# Redesigning an antibody against a DIM6/NTAB family protein

The surface covered by the starting antibody Fv comprised a serine- and arginine-bearing loop, the face of a helix where hydrophobic and basic side chains lay together, and a few neighbouring residues. It belonged to the target, a conserved protein of the DIM6/NTAB family from Rhodobacterales.

Target sequence: MTTPTSFDERAFRDALGRFATGVTIVTCNGPDGPMGITANSFASLSLDPPLVLWSPAKSSRRYEAFVNATEFAIHVASYDQLDLCRDFAKSAGGSSDTDWKQAATGCPYLEGGVARFMCKQHATFDGGDHTIIVGKVIDFQATEGSSLIFSNGKYVAG

Starting antibody: VH: EVQLVQSGAEVKKPGSSVKVSCKASGGTFSRYAISWVRQAPGQGLEWMGGIRLRSGITNYAQKFQGRVTITADESTSTAYMELSSLRSEDTAVYYCAREDNEDGLIDIWGQGTLVTVSS VL: NFMLTQPHSVSESPGKTVTISCTRSSGDIEFYYVYWYQQRPGSAPTTVIYRDNKRLSGVPDRFSGSIDSSSNSASLTISGLKTEDEADYYCQSYDVDINIHVFGGGTKLTVL

Structure prediction before any mutation:
Amino acid sequence: MTTPTSFDERAFRDALGRFATGVTIVTCNGPDGPMGITANSFASLSLDPPLVLWSPAKSSRRYEAFVNATEFAIHVASYDQLDLCRDFAKSAGGSSDTDWKQAATGCPYLEGGVARFMCKQHATFDGGDHTIIVGKVIDFQATEGSSLIFSNGKYVAG
Amino acid sequence: EVQLVQSGAEVKKPGSSVKVSCKASGGTFSRYAISWVRQAPGQGLEWMGGIRLRSGITNYAQKFQGRVTITADESTSTAYMELSSLRSEDTAVYYCAREDNEDGLIDIWGQGTLVTVSS
Amino acid sequence: NFMLTQPHSVSESPGKTVTISCTRSSGDIEFYYVYWYQQRPGSAPTTVIYRDNKRLSGVPDRFSGSIDSSSNSASLTISGLKTEDEADYYCQSYDVDINIHVFGGGTKLTVL
Repeated sequence: MTTPTSFDERAFRDALGRFATGVTIVTCNGPDGPMGITANSFASLSLDPPLVLWSPAKSSRRYEAFVNATEFAIHVASYDQLDLCRDFAKSAGGSSDTDWKQAATGCPYLEGGVARFMCKQHATFDGGDHTIIVGKVIDFQATEGSSLIFSNGKYVAG
Repeated sequence: EVQLVQSGAEVKKPGSSVKVSCKASGGTFSRYAISWVRQAPGQGLEWMGGIRLRSGITNYAQKFQGRVTITADESTSTAYMELSSLRSEDTAVYYCAREDNEDGLIDIWGQGTLVTVSS
Repeated sequence: NFMLTQPHSVSESPGKTVTISCTRSSGDIEFYYVYWYQQRPGSAPTTVIYRDNKRLSGVPDRFSGSIDSSSNSASLTISGLKTEDEADYYCQSYDVDINIHVFGGGTKLTVL
């Protein structure tokens, strides 16, 4: 096997896509109201303290709101939420039908899905063209259901 | 009521640089982004890059990376696009366009600036 | 990394309906907004359709946009075709998360 003379970006993304992930929607308060972003960079980090992470791209128009948010919610999407995930991939506000809920702290969240983590920002770390956002989980829930899975560039039922 | 007014036509020699201005009137300048799009004679529209006005963050199409610099001056509500090392293939009309910061909706186009590169 | 492919030209008679396609080469088109622009000769482009299927203010309701997931394409449909609709039409796609705009090659609409 020969090593390429340059890093093939498409081949690298294809290799990364072999690792199946769940799909999440991350929400926070933005300057013009509640906002969200569909992401597949969610990972658990620590049980004590209870920490999770996700990573927005620095080039994203939504980056500033999330990196500066003191509170945010991470929603693990169910398979029947594929259209909701498409909405939040395209727009920070979702759609006109988005049913925004508000925690006692004011943090916006969405009902449904198979899990939700209410977070306070714990730390951020430089991740090259992304920023790693670490959240300390202050509340969570899980619900039975079929997860939305991203694998090999495709969305399937878990 | 919001308008983008661009600087006038330019004739340049190969190897030189050109800097085109785009002044916004009306509205709140810093809420938006400005994109630059060019169109060579008889050709289609080609996105060059843009700047988010609140943060100053720029992003460029790969083809123009290293040759284009986009800046903005909030005090004058003016964005600038500078293209260096000009070639005859850079002869085109250069448009600025305003986009919202949420999803990139382009709602206003400037009138265009013809840049002619000839020896 | 991706391209948007449009037919080079289309033509149709006044009063009829024309559809201009815009096919995305990679990535699920439903994860990105598609926009449509009209450009008459000698003029700057003007925005006609935004966010797949919404008309900008002042655009006649005979203009519509749609997405077809199975062909990974978008379409601009103009019904009740008028001679004033003769123009070049461009689709464009935007990736919010990496802030990249890509234009299609353009389609010349002729109204005969």

Residues were numbered sequentially along each chain, not by an antibody scheme. All structures and outcomes were computed predictions, and none was confirmed by experiment. Each mutant was made from the best design so far, called the template, and compared with it.

## Heavy-chain R52→G + N101→L

The mutant carrying heavy-chain R52→G + N101→L ranked lower than the template. In CDR-H2, R52 had hydrogen-bonded to the backbone of target S60 and rested against target R61, which N101 in CDR-H3 only grazed. The mutant could not be placed reliably on the target. Losing the arginine was a plausible cause, but the two replacements were not separated.

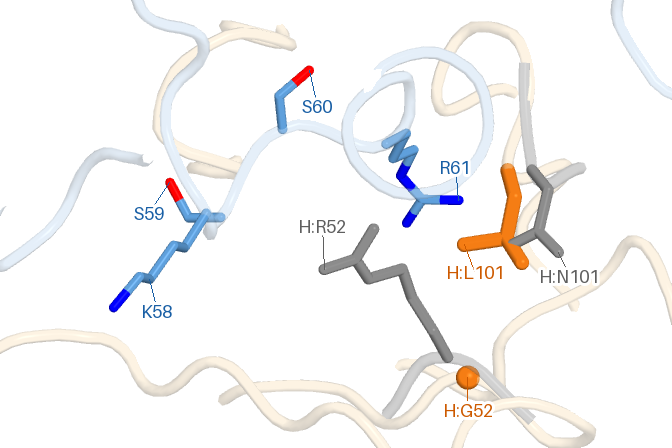
Heavy-chain R52→G + N101→L overlaid on the template's pose near target S60 and R61, with old side chains gray, new ones orange and target residues blue. In every panel, a dashed line is a polar contact in that particular model; a bond that most other predictions lack is treated as absent in the text.

## Heavy-chain R52→K

Heavy-chain R52→K underperformed greatly in silico. No dependable binding orientation emerged, although lysine preserved the positive charge. The contacts with target S60 and R61 therefore probably relied on arginine's longer reach or on its flat guanidinium group, which can both stack and donate hydrogen bonds.

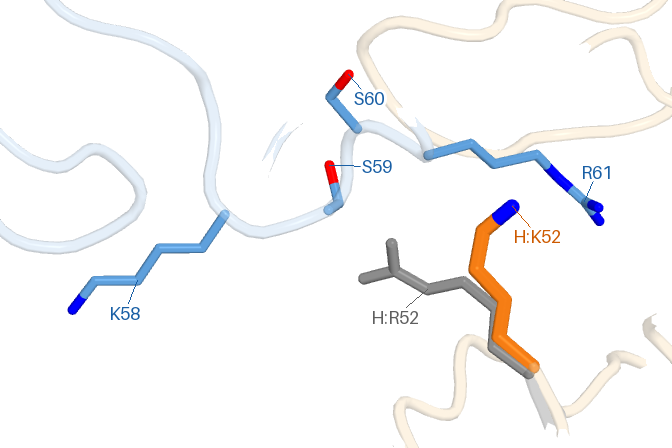
Heavy-chain R52→K overlaid on the template's pose beside target K58, S59, S60 and R61.

## Light-chain F31→W

With light-chain F31→W, the design ranked far higher and became the template. This CDR-L1 phenylalanine had lain against target L82, R86 and A89 on the helix and Y155 on a strand. Tryptophan kept those partners and also reached target C85, suggesting that its larger ring filled the patch more completely. Elsewhere, heavy-chain E102 gained a main-chain hydrogen bond with target A92.

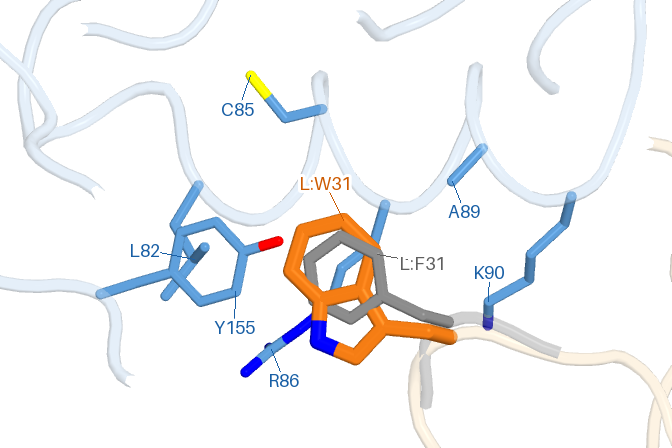
Light-chain F31→W among target L82, C85, R86, A89 and Y155.

## Light-chain Y33→Q + N99→L

Light-chain Y33→Q + N99→L ranked far lower. In the template, Y33 of CDR-L1 leaned on target K90, while N99 of CDR-L3 by then only brushed target S59. The mutant's placement was too uncertain for its contacts to be read. Removing an aromatic surface or a polar amide could each have been responsible.

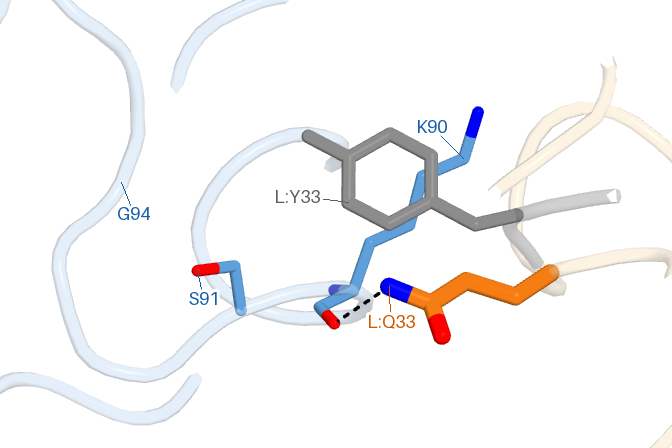
Light-chain Y33→Q with target K90, S91 and G94.

## Heavy-chain S30→R

The replacement heavy-chain S30→R left the ranking about the same and was not kept. Neither residue made a lasting contact with the target from this CDR-H1 position, which probably explained the indifference. Light-chain D97 settled against target S60 and heavy-chain R52 lost a hydrogen bond to the backbone of target R61, with no evident net effect.

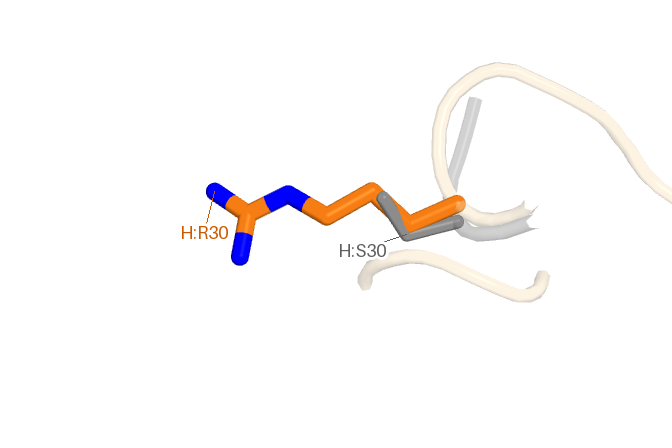
Heavy-chain S30→R, with no target residue near enough to be drawn.

## Light-chain Y94→F

Light-chain Y94→F outperformed the template in silico and was carried forward. The CDR-L3 tyrosine had both touched and hydrogen-bonded to target R61. Phenylalanine, lacking the hydroxyl, kept only the packing. Light-chain N99 now hydrogen-bonded to that arginine instead, and heavy-chain E102 packed against target A92. The hydroxyl thus seemed dispensable, and its removal may have let neighbouring residues fit better.

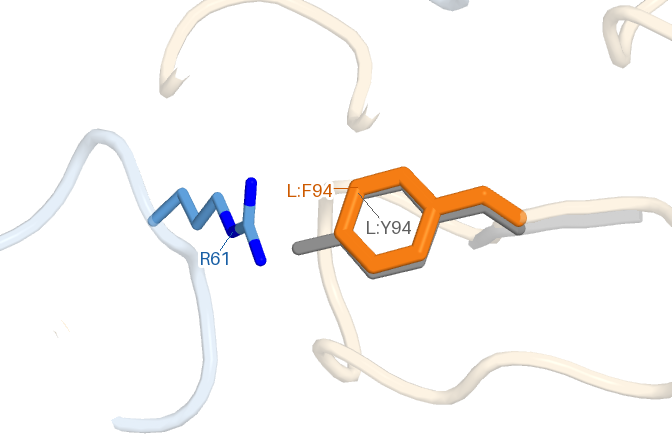
Light-chain Y94→F beside target R61.

## Light-chain N99→Y

The light-chain N99→Y mutant ranked far below the new template. Asparagine's hydrogen bond to target R61 gave way to simple packing. Heavy-chain R52 and S55 gained contacts with target S60 and E64, but heavy-chain R54 lost its salt bridge to target D32, and heavy-chain D103 left target S91. A bulky ring beside the arginine apparently disturbed the fit well beyond its own site.

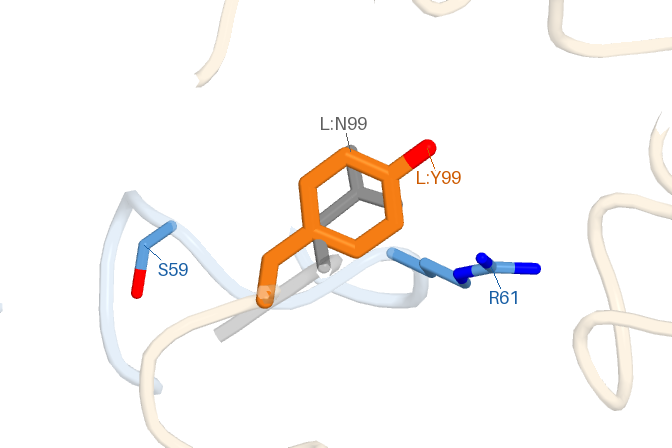
Light-chain N99→Y with target S59 and R61.

## Light-chain Y32→T + Y33→F

Together, light-chain Y32→T + Y33→F underperformed by a wide margin in silico. Local contacts did not explain this: in CDR-L1, position 32 still skimmed target K90 and position 33 still lay against it. The whole antibody shifted, however. Heavy-chain S55 and I57 engaged target E64 and Y63, while heavy-chain R31 and R54 lost their salt bridges to target D32. Neither replacement could be blamed alone.

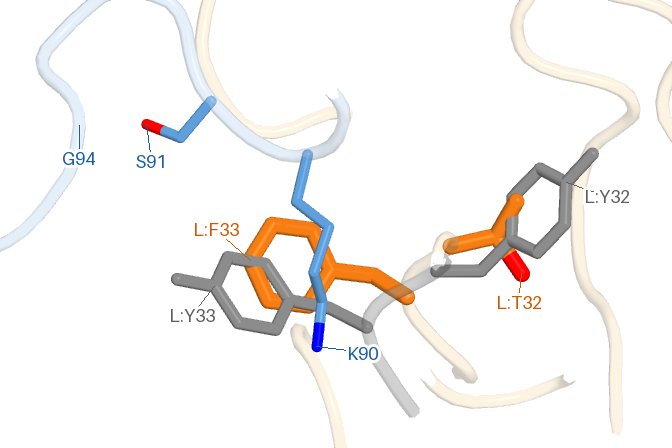
Light-chain Y32→T + Y33→F near target K90, S91 and G94.

## Light-chain Y33→E

Light-chain Y33→E ranked much lower. Glutamate touched target K90 as tyrosine had, but formed no salt bridge despite its opposite charge. Although target R61 gained contacts, heavy-chain E102 lost its main-chain bond with target A92 and came close to the like-charged target D32. Every mutant lacking this tyrosine had fared poorly, so both ring and hydroxyl may have mattered, though only this one isolated the position.

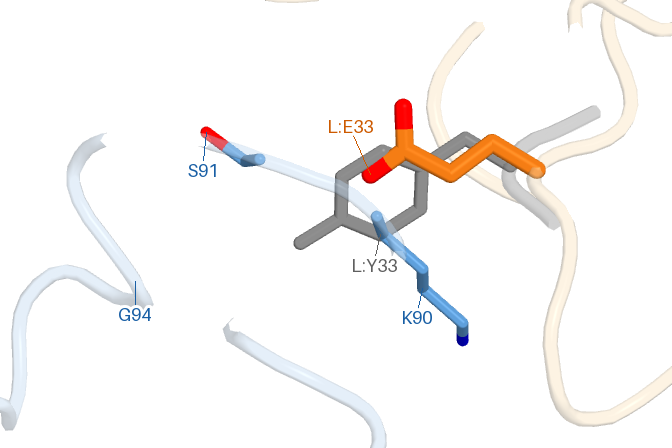
Light-chain Y33→E beside target K90, S91 and G94.

## Light-chain W31→Q + V96→E

The pairing of light-chain W31→Q + V96→E ranked far lower, and no trustworthy complex was predicted. Tryptophan had covered the patch between the target helix and Y155, while V96 in CDR-L3 had nestled against target R61 and bonded to it backbone to backbone. Polar replacements presumably gave up nonpolar packing, but the share of each was unknown.

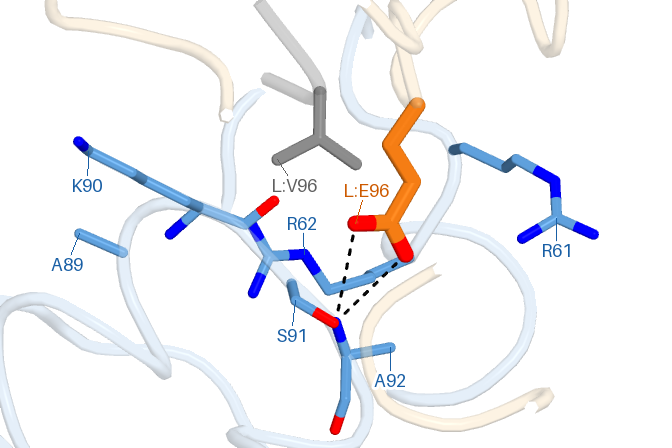
Light-chain V96→E among target R61, R62, K90 and S91.

## Light-chain D97→S

Light-chain D97→S underperformed in silico. The CDR-L3 aspartate had gripped the target loop, hydrogen-bonding to S59 and S60 and forming a salt bridge with target R62. Serine retained only the backbone hydrogen bond to S59. Among other rearrangements, light-chain D52 lost its salt bridge to target K90. The short, neutral side chain probably could not stand in for a carboxylate on this basic surface.

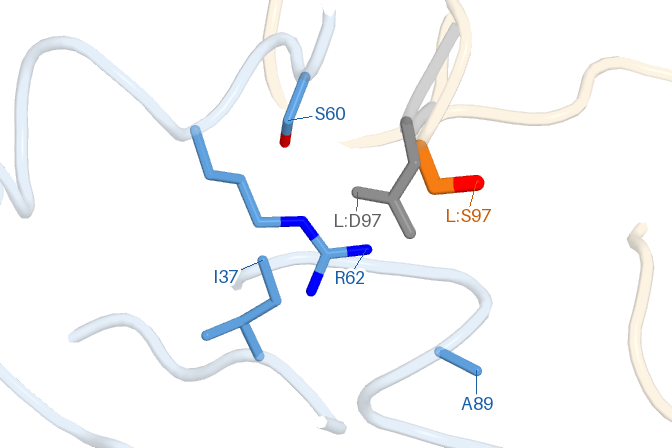
Light-chain D97→S with target I37, S60, R62 and A89.

## Heavy-chain E102→W

Heavy-chain E102→W ranked about level with the template, which was retained. Tryptophan at this CDR-H3 position preserved the packing and main-chain bond with target A92 and spread onto target D32, M35 and G93. The broader contact brought no predicted advantage, perhaps because the backbone supplied the interaction that counted.

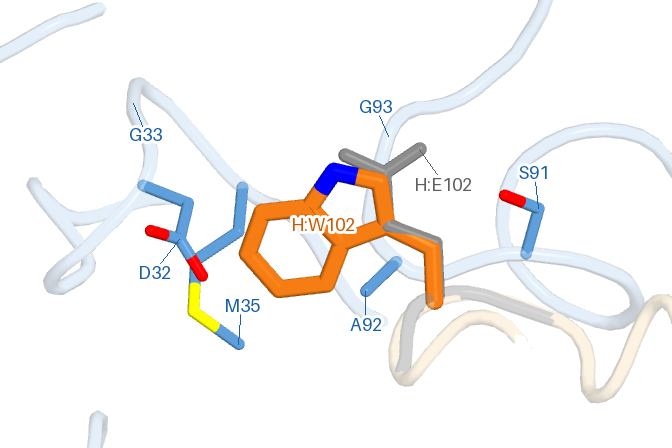
Heavy-chain E102→W among target D32, M35, A92 and G93.

## Heavy-chain E102→Y + light-chain V96→L

Combining heavy-chain E102→Y + light-chain V96→L gave a mutant that ranked higher and became the template. Tyrosine kept the contacts with target A92, lay against M35 and G93, and hydrogen-bonded to the target backbone at G33 and P34. Leucine kept valine's hold on target R61 and extended to target R62 and S91.

These gains apparently outweighed the loss of a salt bridge from heavy-chain R31 to target D32 and a hydrogen bond from light-chain D97 to target S60. This comparison could not divide the credit between the replacements.

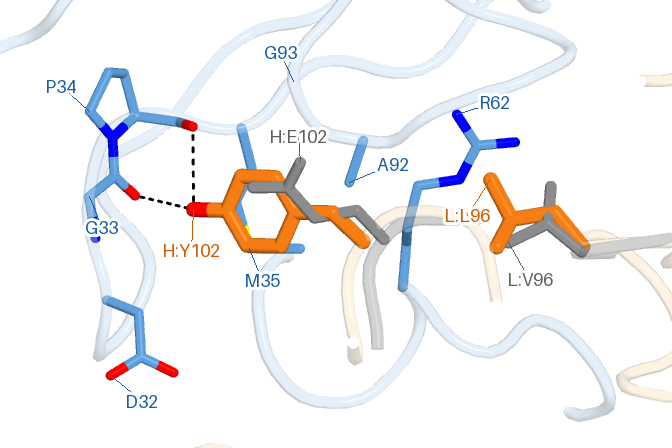
Heavy-chain E102→Y + light-chain V96→L with target G33, P34, M35, R62, A92 and G93.

## Light-chain L96→Y

Light-chain L96→Y sharply underperformed in silico. Tyrosine still met target R61 and R62, but lost the main-chain bond with R61 and the contact with target S91. Heavy-chain Y102 also lost its bond to target P34 while gaining contact with D32. A site that had accommodated valine and leucine was probably too tight for the rigid ring.

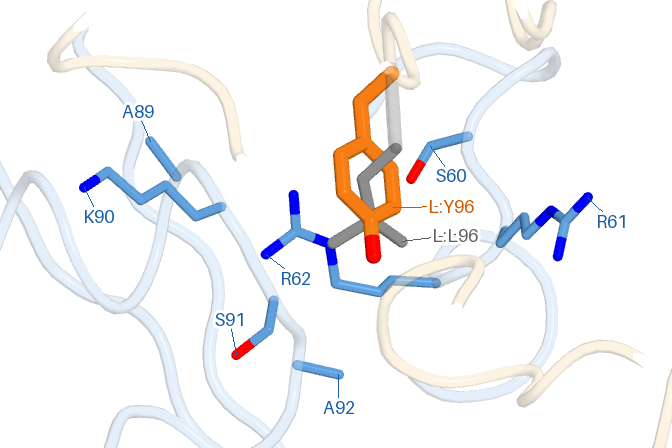
Light-chain L96→Y among target S60, R61, R62 and S91.

## Heavy-chain Y102→S

After heavy-chain Y102→S, the ranking was essentially unchanged, and tyrosine stayed in the template. Serine gave up target G33, P34 and M35, but hydrogen-bonded to target S91 and the backbone of G93. The main-chain bond with target A92 persisted, as it had with glutamate, tryptophan and tyrosine. This tolerance hinted that light-chain L96 had supplied much of the earlier paired gain, although that replacement was never made alone.

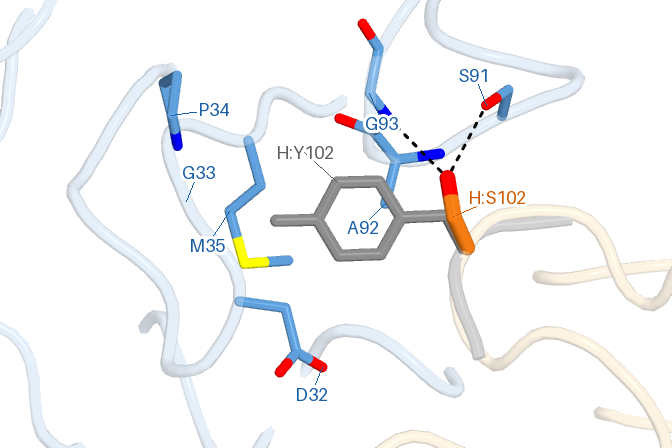
Heavy-chain Y102→S near target M35, S91, A92 and G93.

## Light-chain N99→D

Light-chain N99→D performed on a par with the template in silico and was not adopted. Aspartate, similar in size to asparagine, exchanged the hydrogen bond to target R61 for packing and a salt bridge. That arginine already paired with heavy-chain E99, so another charge may have added little.

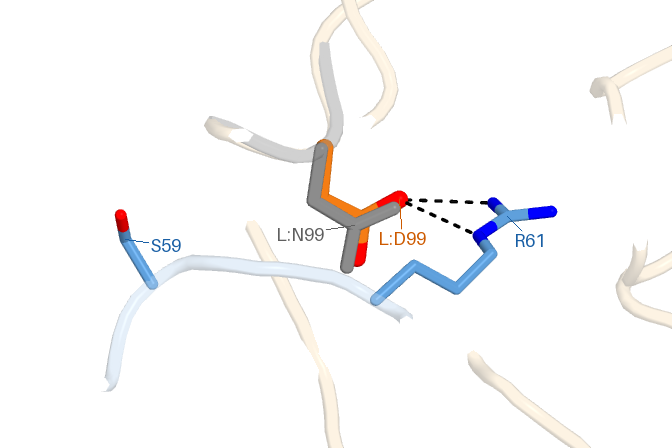
Light-chain N99→D beside target S59 and R61.

## Light-chain F94→I

The light-chain F94→I mutant ranked about equally, leaving the template unchanged. Isoleucine lost the ring's contact with target R61 and found no stable substitute, while the backbone of heavy-chain N101 gained a hydrogen bond to that arginine. Either this compensated, or the ring had contributed little.

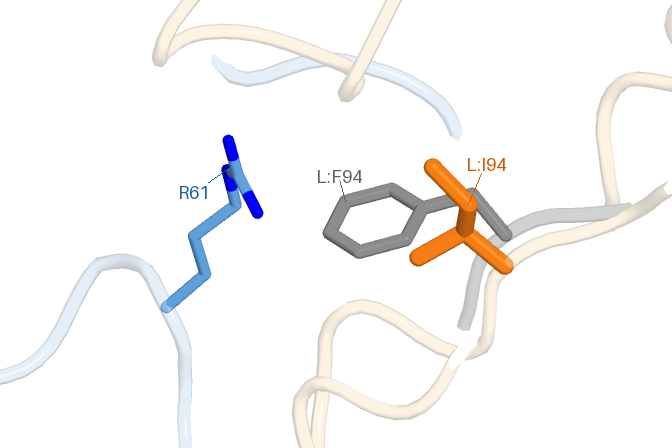
Light-chain F94→I with target R61.

## The resulting design

The best design carried heavy-chain E102→Y and light-chain F31→W + Y94→F + V96→L. It ranked far higher than the starting antibody, and its interface was predicted with confidence.

Final antibody: VH: EVQLVQSGAEVKKPGSSVKVSCKASGGTFSRYAISWVRQAPGQGLEWMGGIRLRSGITNYAQKFQGRVTITADESTSTAYMELSSLRSEDTAVYYCAREDNYDGLIDIWGQGTLVTVSS VL: NFMLTQPHSVSESPGKTVTISCTRSSGDIEWYYVYWYQQRPGSAPTTVIYRDNKRLSGVPDRFSGSIDSSSNSASLTISGLKTEDEADYYCQSFDLDINIHVFGGGTKLTVL

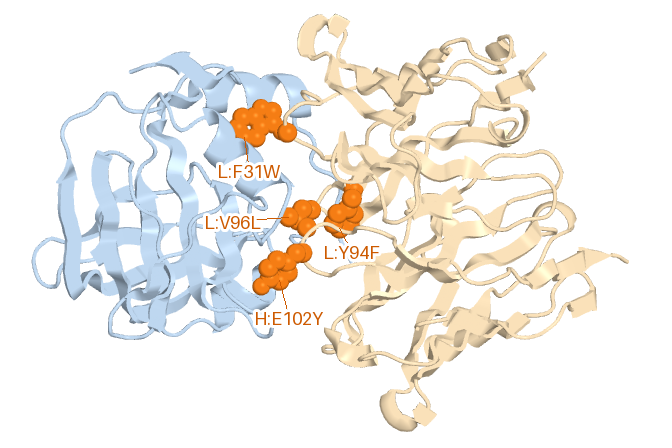
The whole final complex, with the target pale blue, the antibody pale orange and side chains that differ from the start as orange spheres.

## What the predictions favored

On the target helix, the predictions favored a large aromatic residue at light-chain 31, where tryptophan spanned target L82, C85, R86, A89 and nearby Y155. Light-chain Y33 lay against target K90, and acidic light-chain E30 and D52 paired with target R86 and K90.

Around target S59 to R62, they favored arginine at heavy-chain 52, aspartate at light-chain 97, an aliphatic residue such as leucine at light-chain 96, and a compact asparagine or aspartate at light-chain 99. Light-chain 94 accepted phenylalanine or isoleucine, while heavy-chain 102 tolerated very different side chains, all retaining the main-chain bond with target A92.

The changes to avoid were tyrosine at light-chain 96 or 99, lysine at heavy-chain 52, and the loss of light-chain Y33 or D97. Extra bulk was favored only where it extended packing while preserving the main-chain hydrogen bonds.